# Nanobody design against a bacterial plasmid stabilization protein

The site on this plasmid stabilization protein, from Bacteria candidate phyla, posed a problem of mixed chemistry. Its helices and a neighbouring strand carried aromatic and aliphatic side chains interspersed with lysines and glutamates. A binder to such a surface has to cover the nonpolar patches without burying charged groups that lack a partner.

Target sequence, possibly one domain of the protein: MKVVFHKNFKKQYKKLRKKQQDKFNEQLTVFLENPFSLLLGSHPLQGRYDGCRSINVGGDLRAIYEMAEKDVAYFIAIDTHSKLYSS

Starting nanobody (VHH): EVQLLESGGGEVQPGGSLRLSCAASGFAVSSGAMSWYRQAPGKQREWVSTILSDGGTYYAESVKGRFTISRDNAKNTLYLQMSSLRAEDTAVYYCARYIFDIGSGYANGRVVWGQGTLVTVKP

All structures and binding outcomes here were predicted by computation, and none was measured in an assay. Each design was made from the best one so far, called the parent, and compared with it. Mutations always refer to the binder, and numbering runs sequentially along each chain rather than following an antibody scheme.

## 1. T50H

T50 in CDR2 was hydrogen-bonded to target E33. With histidine in its place, the design ranked about the same, and the parent was kept.

H50 rested against target V30. Binder S35 and W47 also lost their hydrogen bonds to E33, while binder Y37 gained one, so the exchange of partners may have roughly balanced out.

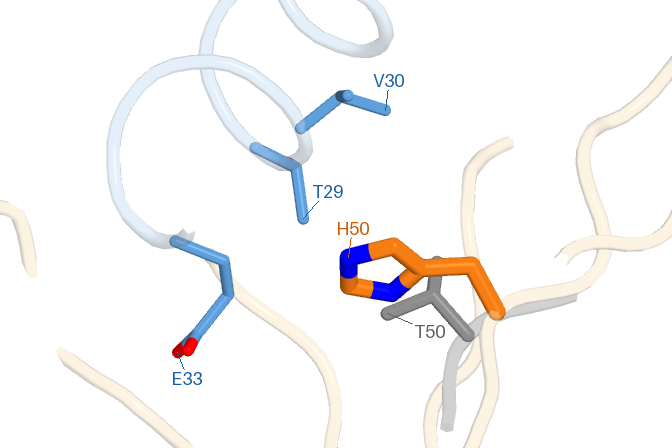
T50H near target T29, V30 and E33, with the old side chain in gray, the new one in orange and target residues in blue. Here and below, any dashes link polar atoms that lie close in one sampled model; only those that persist from model to model count as bonds in the text.

## 2. S35G/Y58R

S35 in CDR1 and Y58 in CDR2 both hydrogen-bonded to target E33, and Y58 also lay against target V30 and L39. The double mutant was predicted to bind worse and was dropped.

R58 formed a salt bridge with E33 and a hydrogen bond to target T29, while G35 made no lasting contact. Elsewhere, binder G109 gained a backbone hydrogen bond with target V3, but binder S53 lost its bonds to target E26 and binder F100 left target L32. Those losses may have outweighed the gains, though neither mutation could be blamed alone.

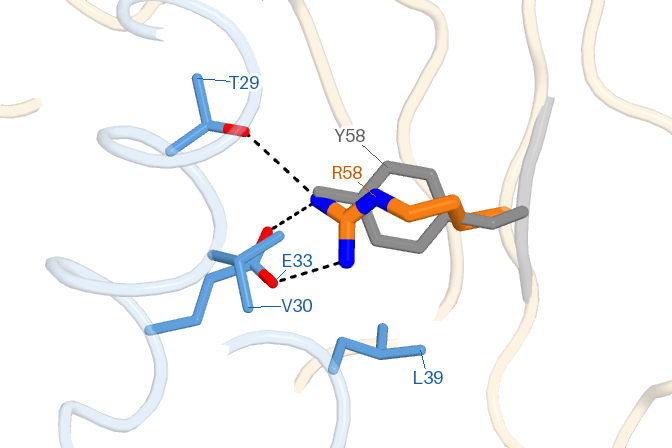
Y58R with target T29, V30, E33 and L39, the old binder superimposed on the new pose.

## 3. Y98D/A107G

In CDR3, Y98 sat against target T29 and L32, and A107 grazed target V3, V4 and F5. This pair of mutations came out behind in the prediction and was not kept.

No reliable binding geometry emerged. An aspartate near target E33 could have been repelled, and glycine could have loosened the loop, but the effects were not separated.

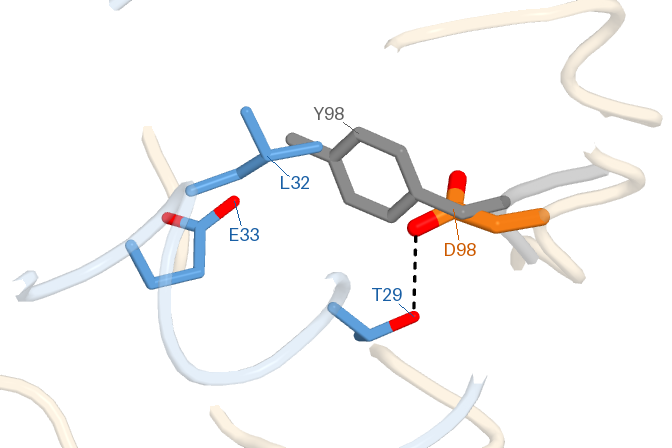
Y98D beside target T29, L32 and E33.

## 4. N108M

N108 in CDR3 made only glancing contact with target K2 and V3. Methionine was expected to leave affinity essentially unchanged, so asparagine stayed.

M108 merely brushed V3, and binder A33 gained a backbone hydrogen bond to target E26. One marginal contact had apparently replaced another.

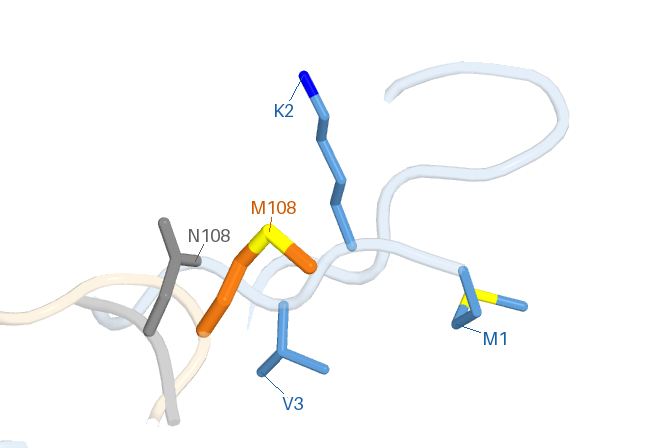
N108M beside target M1, K2 and V3.

## 5. L52R/Y58N

L52 in CDR2 lightly touched target E26 and V30, while Y58 covered target V30 and L39 and hydrogen-bonded to E33. The design ranked worse than the parent and was discarded.

The complex could not be modelled with confidence, so contacts offered no explanation. Placing more polar side chains over nonpolar V30 and L39 was one possible cost.

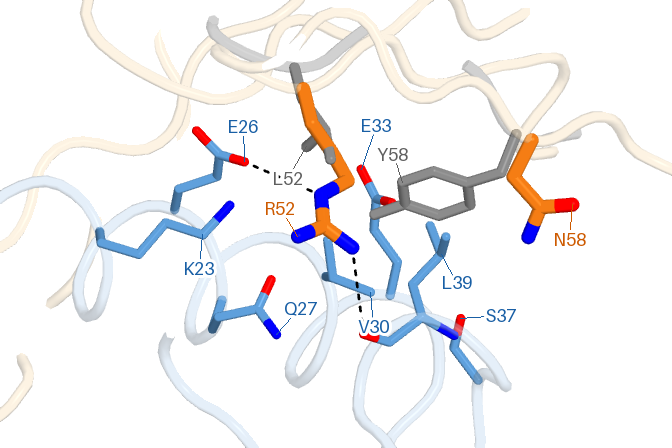
L52R/Y58N among target K23, E26, Q27, V30, E33, S37 and L39.

## 6. G56S/Y98R

G56 in CDR2 had no persistent target contact, and Y98 in CDR3 leaned on target T29 and L32. Together, the mutations were expected to enhance affinity, and this design became the parent.

R98 kept the contact with L32 and added a salt bridge to target E33, while S56 made no steady contact. Binder Y37 took over hydrogen bonding to E33 from binder S35, W47 and T50, and binder N108 gained a bond to the backbone of target M1. Arginine plausibly suited this spot because its aliphatic stem can lie along a leucine while its charged tip reaches a glutamate. However, it was not tested apart from G56S.

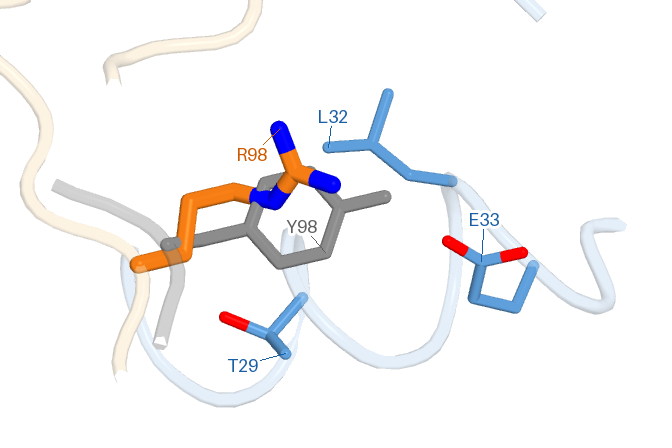
Y98R beside target T29, L32 and E33.

## 7. D54V

D54 in CDR2 formed a salt bridge with target K23. The valine variant was predicted to bind far worse, and aspartate was retained.

V54 found no stable partner, and a new backbone hydrogen bond from binder A33 to target E26 did not compensate. The size of the loss from a single mutation suggested that the charge pair was an important anchor.

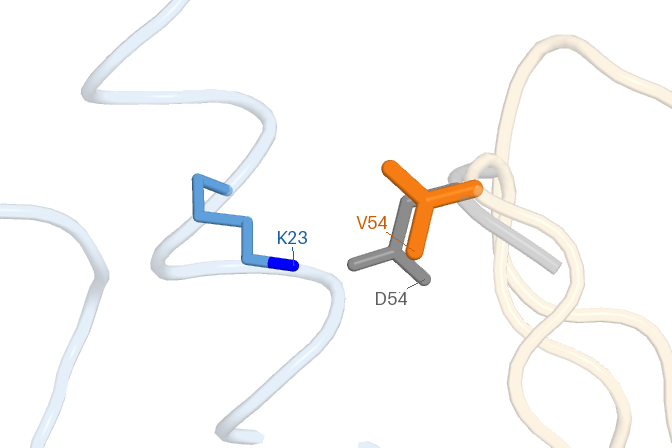
D54V beside target K23.

## 8. G105E

G105 in CDR3 only skimmed target K10. Glutamate there came out about level in the prediction and was not carried forward.

E105 formed no lasting contact, and binder I102 lost touch with target F24. The carboxylate probably stayed in solvent, a reminder that a nearby opposite charge does not guarantee a salt bridge.

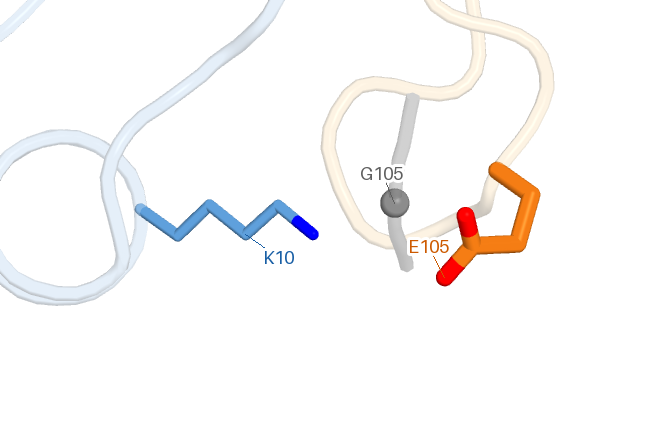
G105E beside target K10.

## 9. N108D

In the current parent, N108 hydrogen-bonded to the backbone of target M1 and V3. Changing it to aspartate was expected to reduce affinity, and the parent stood.

D108 had no steady hold on the target. Aspartate is similar in shape to asparagine but lacks the amide NH2, so it likely could not donate the hydrogen bonds that the target backbone had accepted.

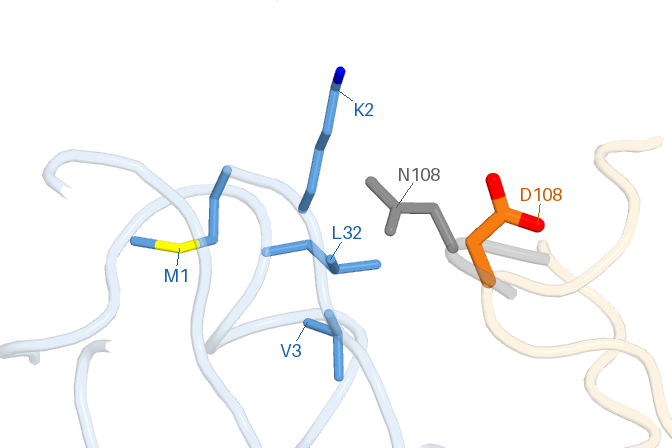
N108D with target M1, K2, V3 and L32.

## 10. G103L

G103 in CDR3 lay just within reach of target K10 and K14. With leucine, the design came out ahead in the prediction and became the new parent.

L103 settled against target K10, Y13 and K14. Lysines have long hydrocarbon stems, and together with the tyrosine ring these probably formed a nonpolar patch that glycine had left uncovered.

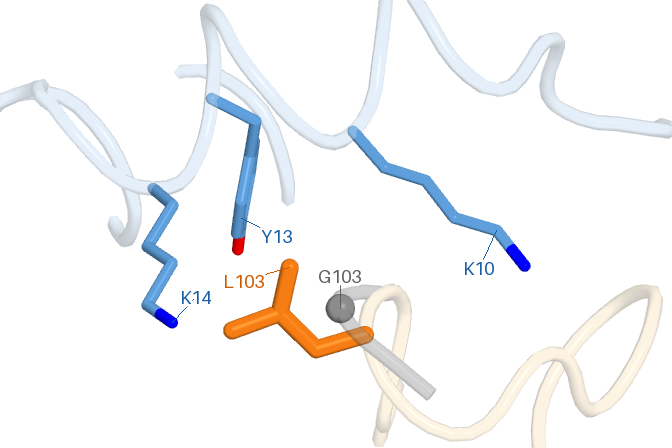
G103L with target K10, Y13 and K14.

## 11. S53F/R98Y

S53 in CDR2 held target E26 through backbone and side-chain hydrogen bonds, while R98 contacted target L32 and paired with E33. The double mutant ranked far worse and was set aside.

Its placement on the target was too uncertain to interpret. Phenylalanine has no hydroxyl to offer E26, and the return to tyrosine removed the charge facing E33, so either or both could have contributed.

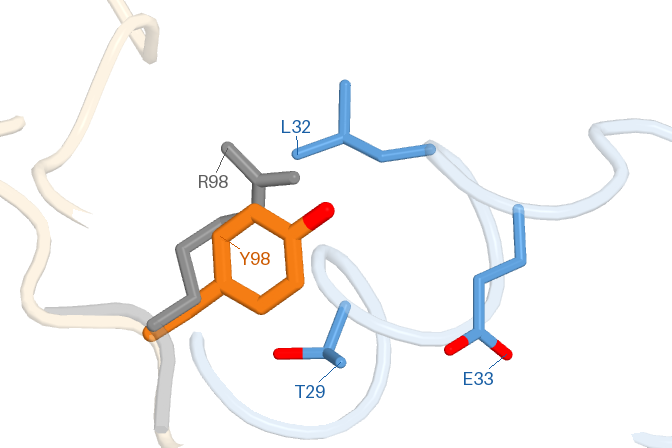
R98Y beside target T29, L32 and E33.

## 12. N108Y

N108 lay against target K2 and bonded to the backbone of target M1 and V3. The tyrosine variant was predicted to bind worse and was not adopted.

Y108 kept only a faint contact with V3, so the lost backbone bonds were the likely cost. Methionine may have been tolerated in design 4 because N108 had not yet formed those bonds in that parent.

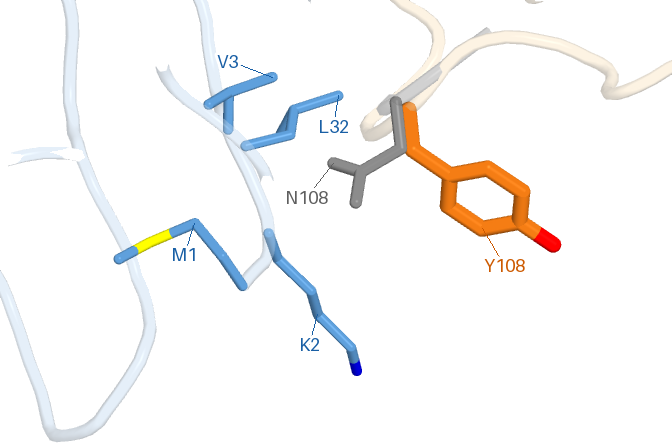
N108Y with target M1, K2, V3 and L32.

## 13. S53N

S53, hydrogen-bonded to target E26 through both backbone and side chain, was now changed alone to asparagine. The prediction put this design far behind, and serine stayed.

N53 preserved only the backbone bond. Binder A33 lost contact with E26, and at target E33 both the packing of binder Y37 and the salt bridge from binder R98 disappeared. The larger side chain probably did not fit and shifted the binder enough to disturb other parts of the interface.

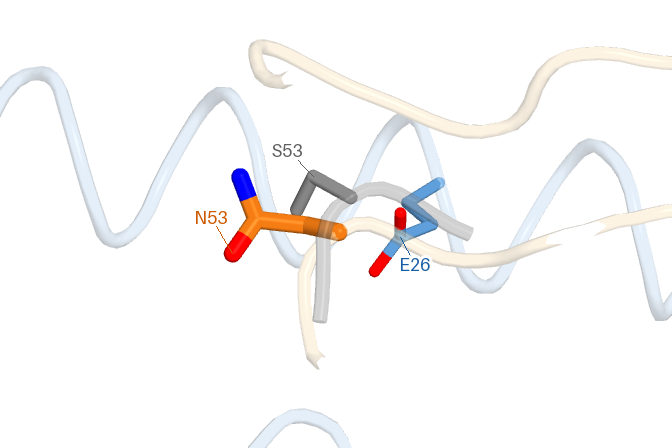
S53N beside target E26.

## 14. L103F

L103 covered target K10, Y13 and K14. Phenylalanine ranked about equal to it, and leucine remained in the parent.

F103 touched the same residues. The patch seemed to reward nonpolar coverage without a clear preference between aliphatic and aromatic side chains.

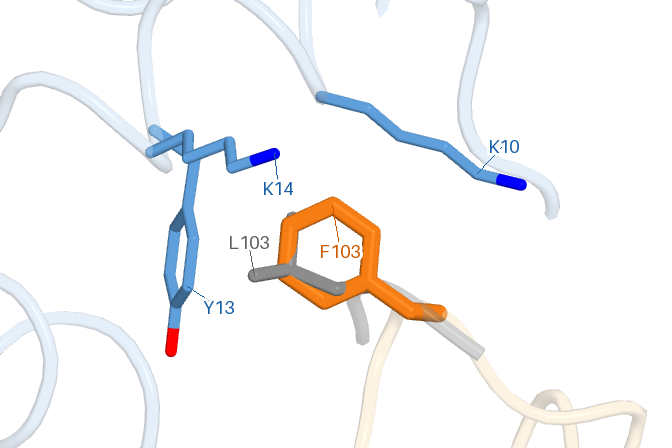
L103F with target K10, Y13 and K14.

## 15. Y58A

Y58 rested on target V30 and L39, and in this parent it no longer hydrogen-bonded to target E33. Alanine was expected to enhance affinity, and the mutation was carried forward.

A58 still touched L39. Binder L52 gained contact with L39 while leaving target E26, and binder A107 came against target F5. Removing the ring may have let the binder seat itself better. The earlier arginine and asparagine at this position were larger and more polar than alanine, and each came with a second mutation in a parent where Y58 still bonded to E33.

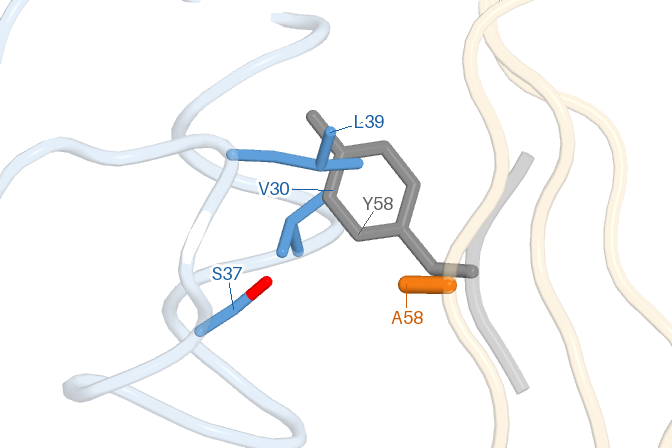
Y58A with target V30, S37 and L39.

## 16. A33R/N108D

A33 in CDR1 sat against target E26 and T29, while N108 touched target K2 and bonded to the backbone of V3. This combination was predicted to bind far worse and was rejected.

No dependable model of the complex was obtained. N108D had already been unfavorable alone in an earlier parent. Arginine may have added crowding in a space suited to alanine, despite the glutamates nearby, but its share was not isolated.

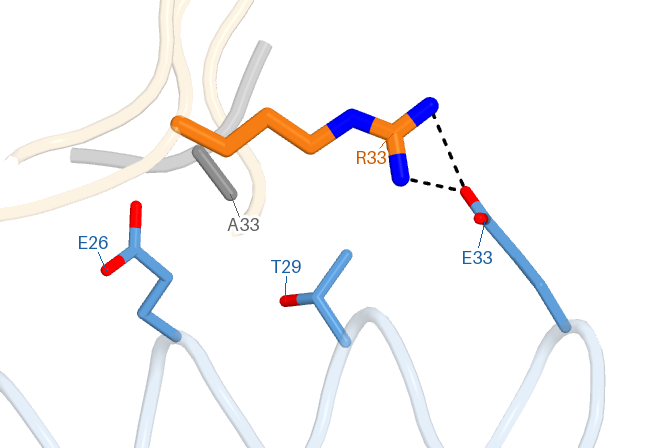
A33R with target E26, T29 and E33.

## The final design

The best design overall was design 15, which carried G56S/Y58A/Y98R/G103L. It ranked far better than the starting nanobody, and its interface was predicted with confidence.

Final sequence: EVQLLESGGGEVQPGGSLRLSCAASGFAVSSGAMSWYRQAPGKQREWVSTILSDGSTAYAESVKGRFTISRDNAKNTLYLQMSSLRAEDTAVYYCARRIFDILSGYANGRVVWGQGTLVTVKP

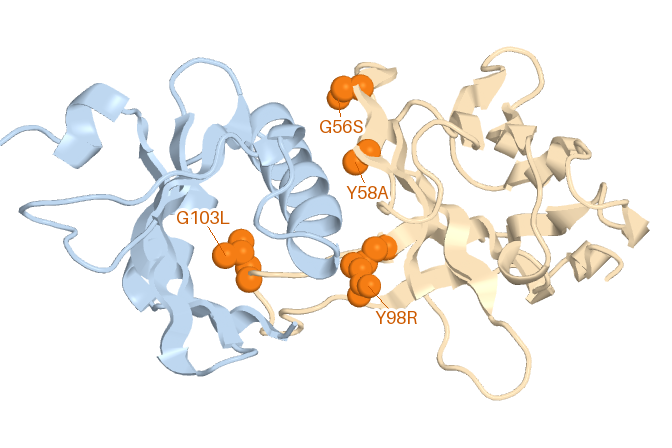
The whole final complex, with the target in pale blue, the binder in pale orange and the side chains that differ from the start as orange spheres.

## What this target wants from a binder

The predictions favored well-placed partners for the target's charged residues: aspartate at binder position 54 for K23, serine at 53 for E26, and arginine at 98, supported by binder Y37, for E33. The evidence was strongest for D54 and S53, where single mutations caused large predicted losses, whereas R98 arrived together with S56. At binder position 108, asparagine was preferred once it could hydrogen-bond to the target's N-terminal backbone.

Much of the nonpolar contact came from CDR3. Binder F100 covered target N25, L28, T29 and L32, and binder I102 met target F5, Y13 and F24, although neither was varied. Position 103 did better with a hydrophobic side chain, leucine or phenylalanine, across target K10, Y13 and K14. In CDR2, the favored arrangement was a small alanine at 58 on target L39, with binder L52 covering V30 and L39.

The predictions argued against enlarging binder S53, removing the charge of D54, or placing aspartate or tyrosine at 108. Arginine at 33 or 52 and aspartate at 98 also appeared in designs that ranked worse, but only alongside other mutations, so those warnings were less certain.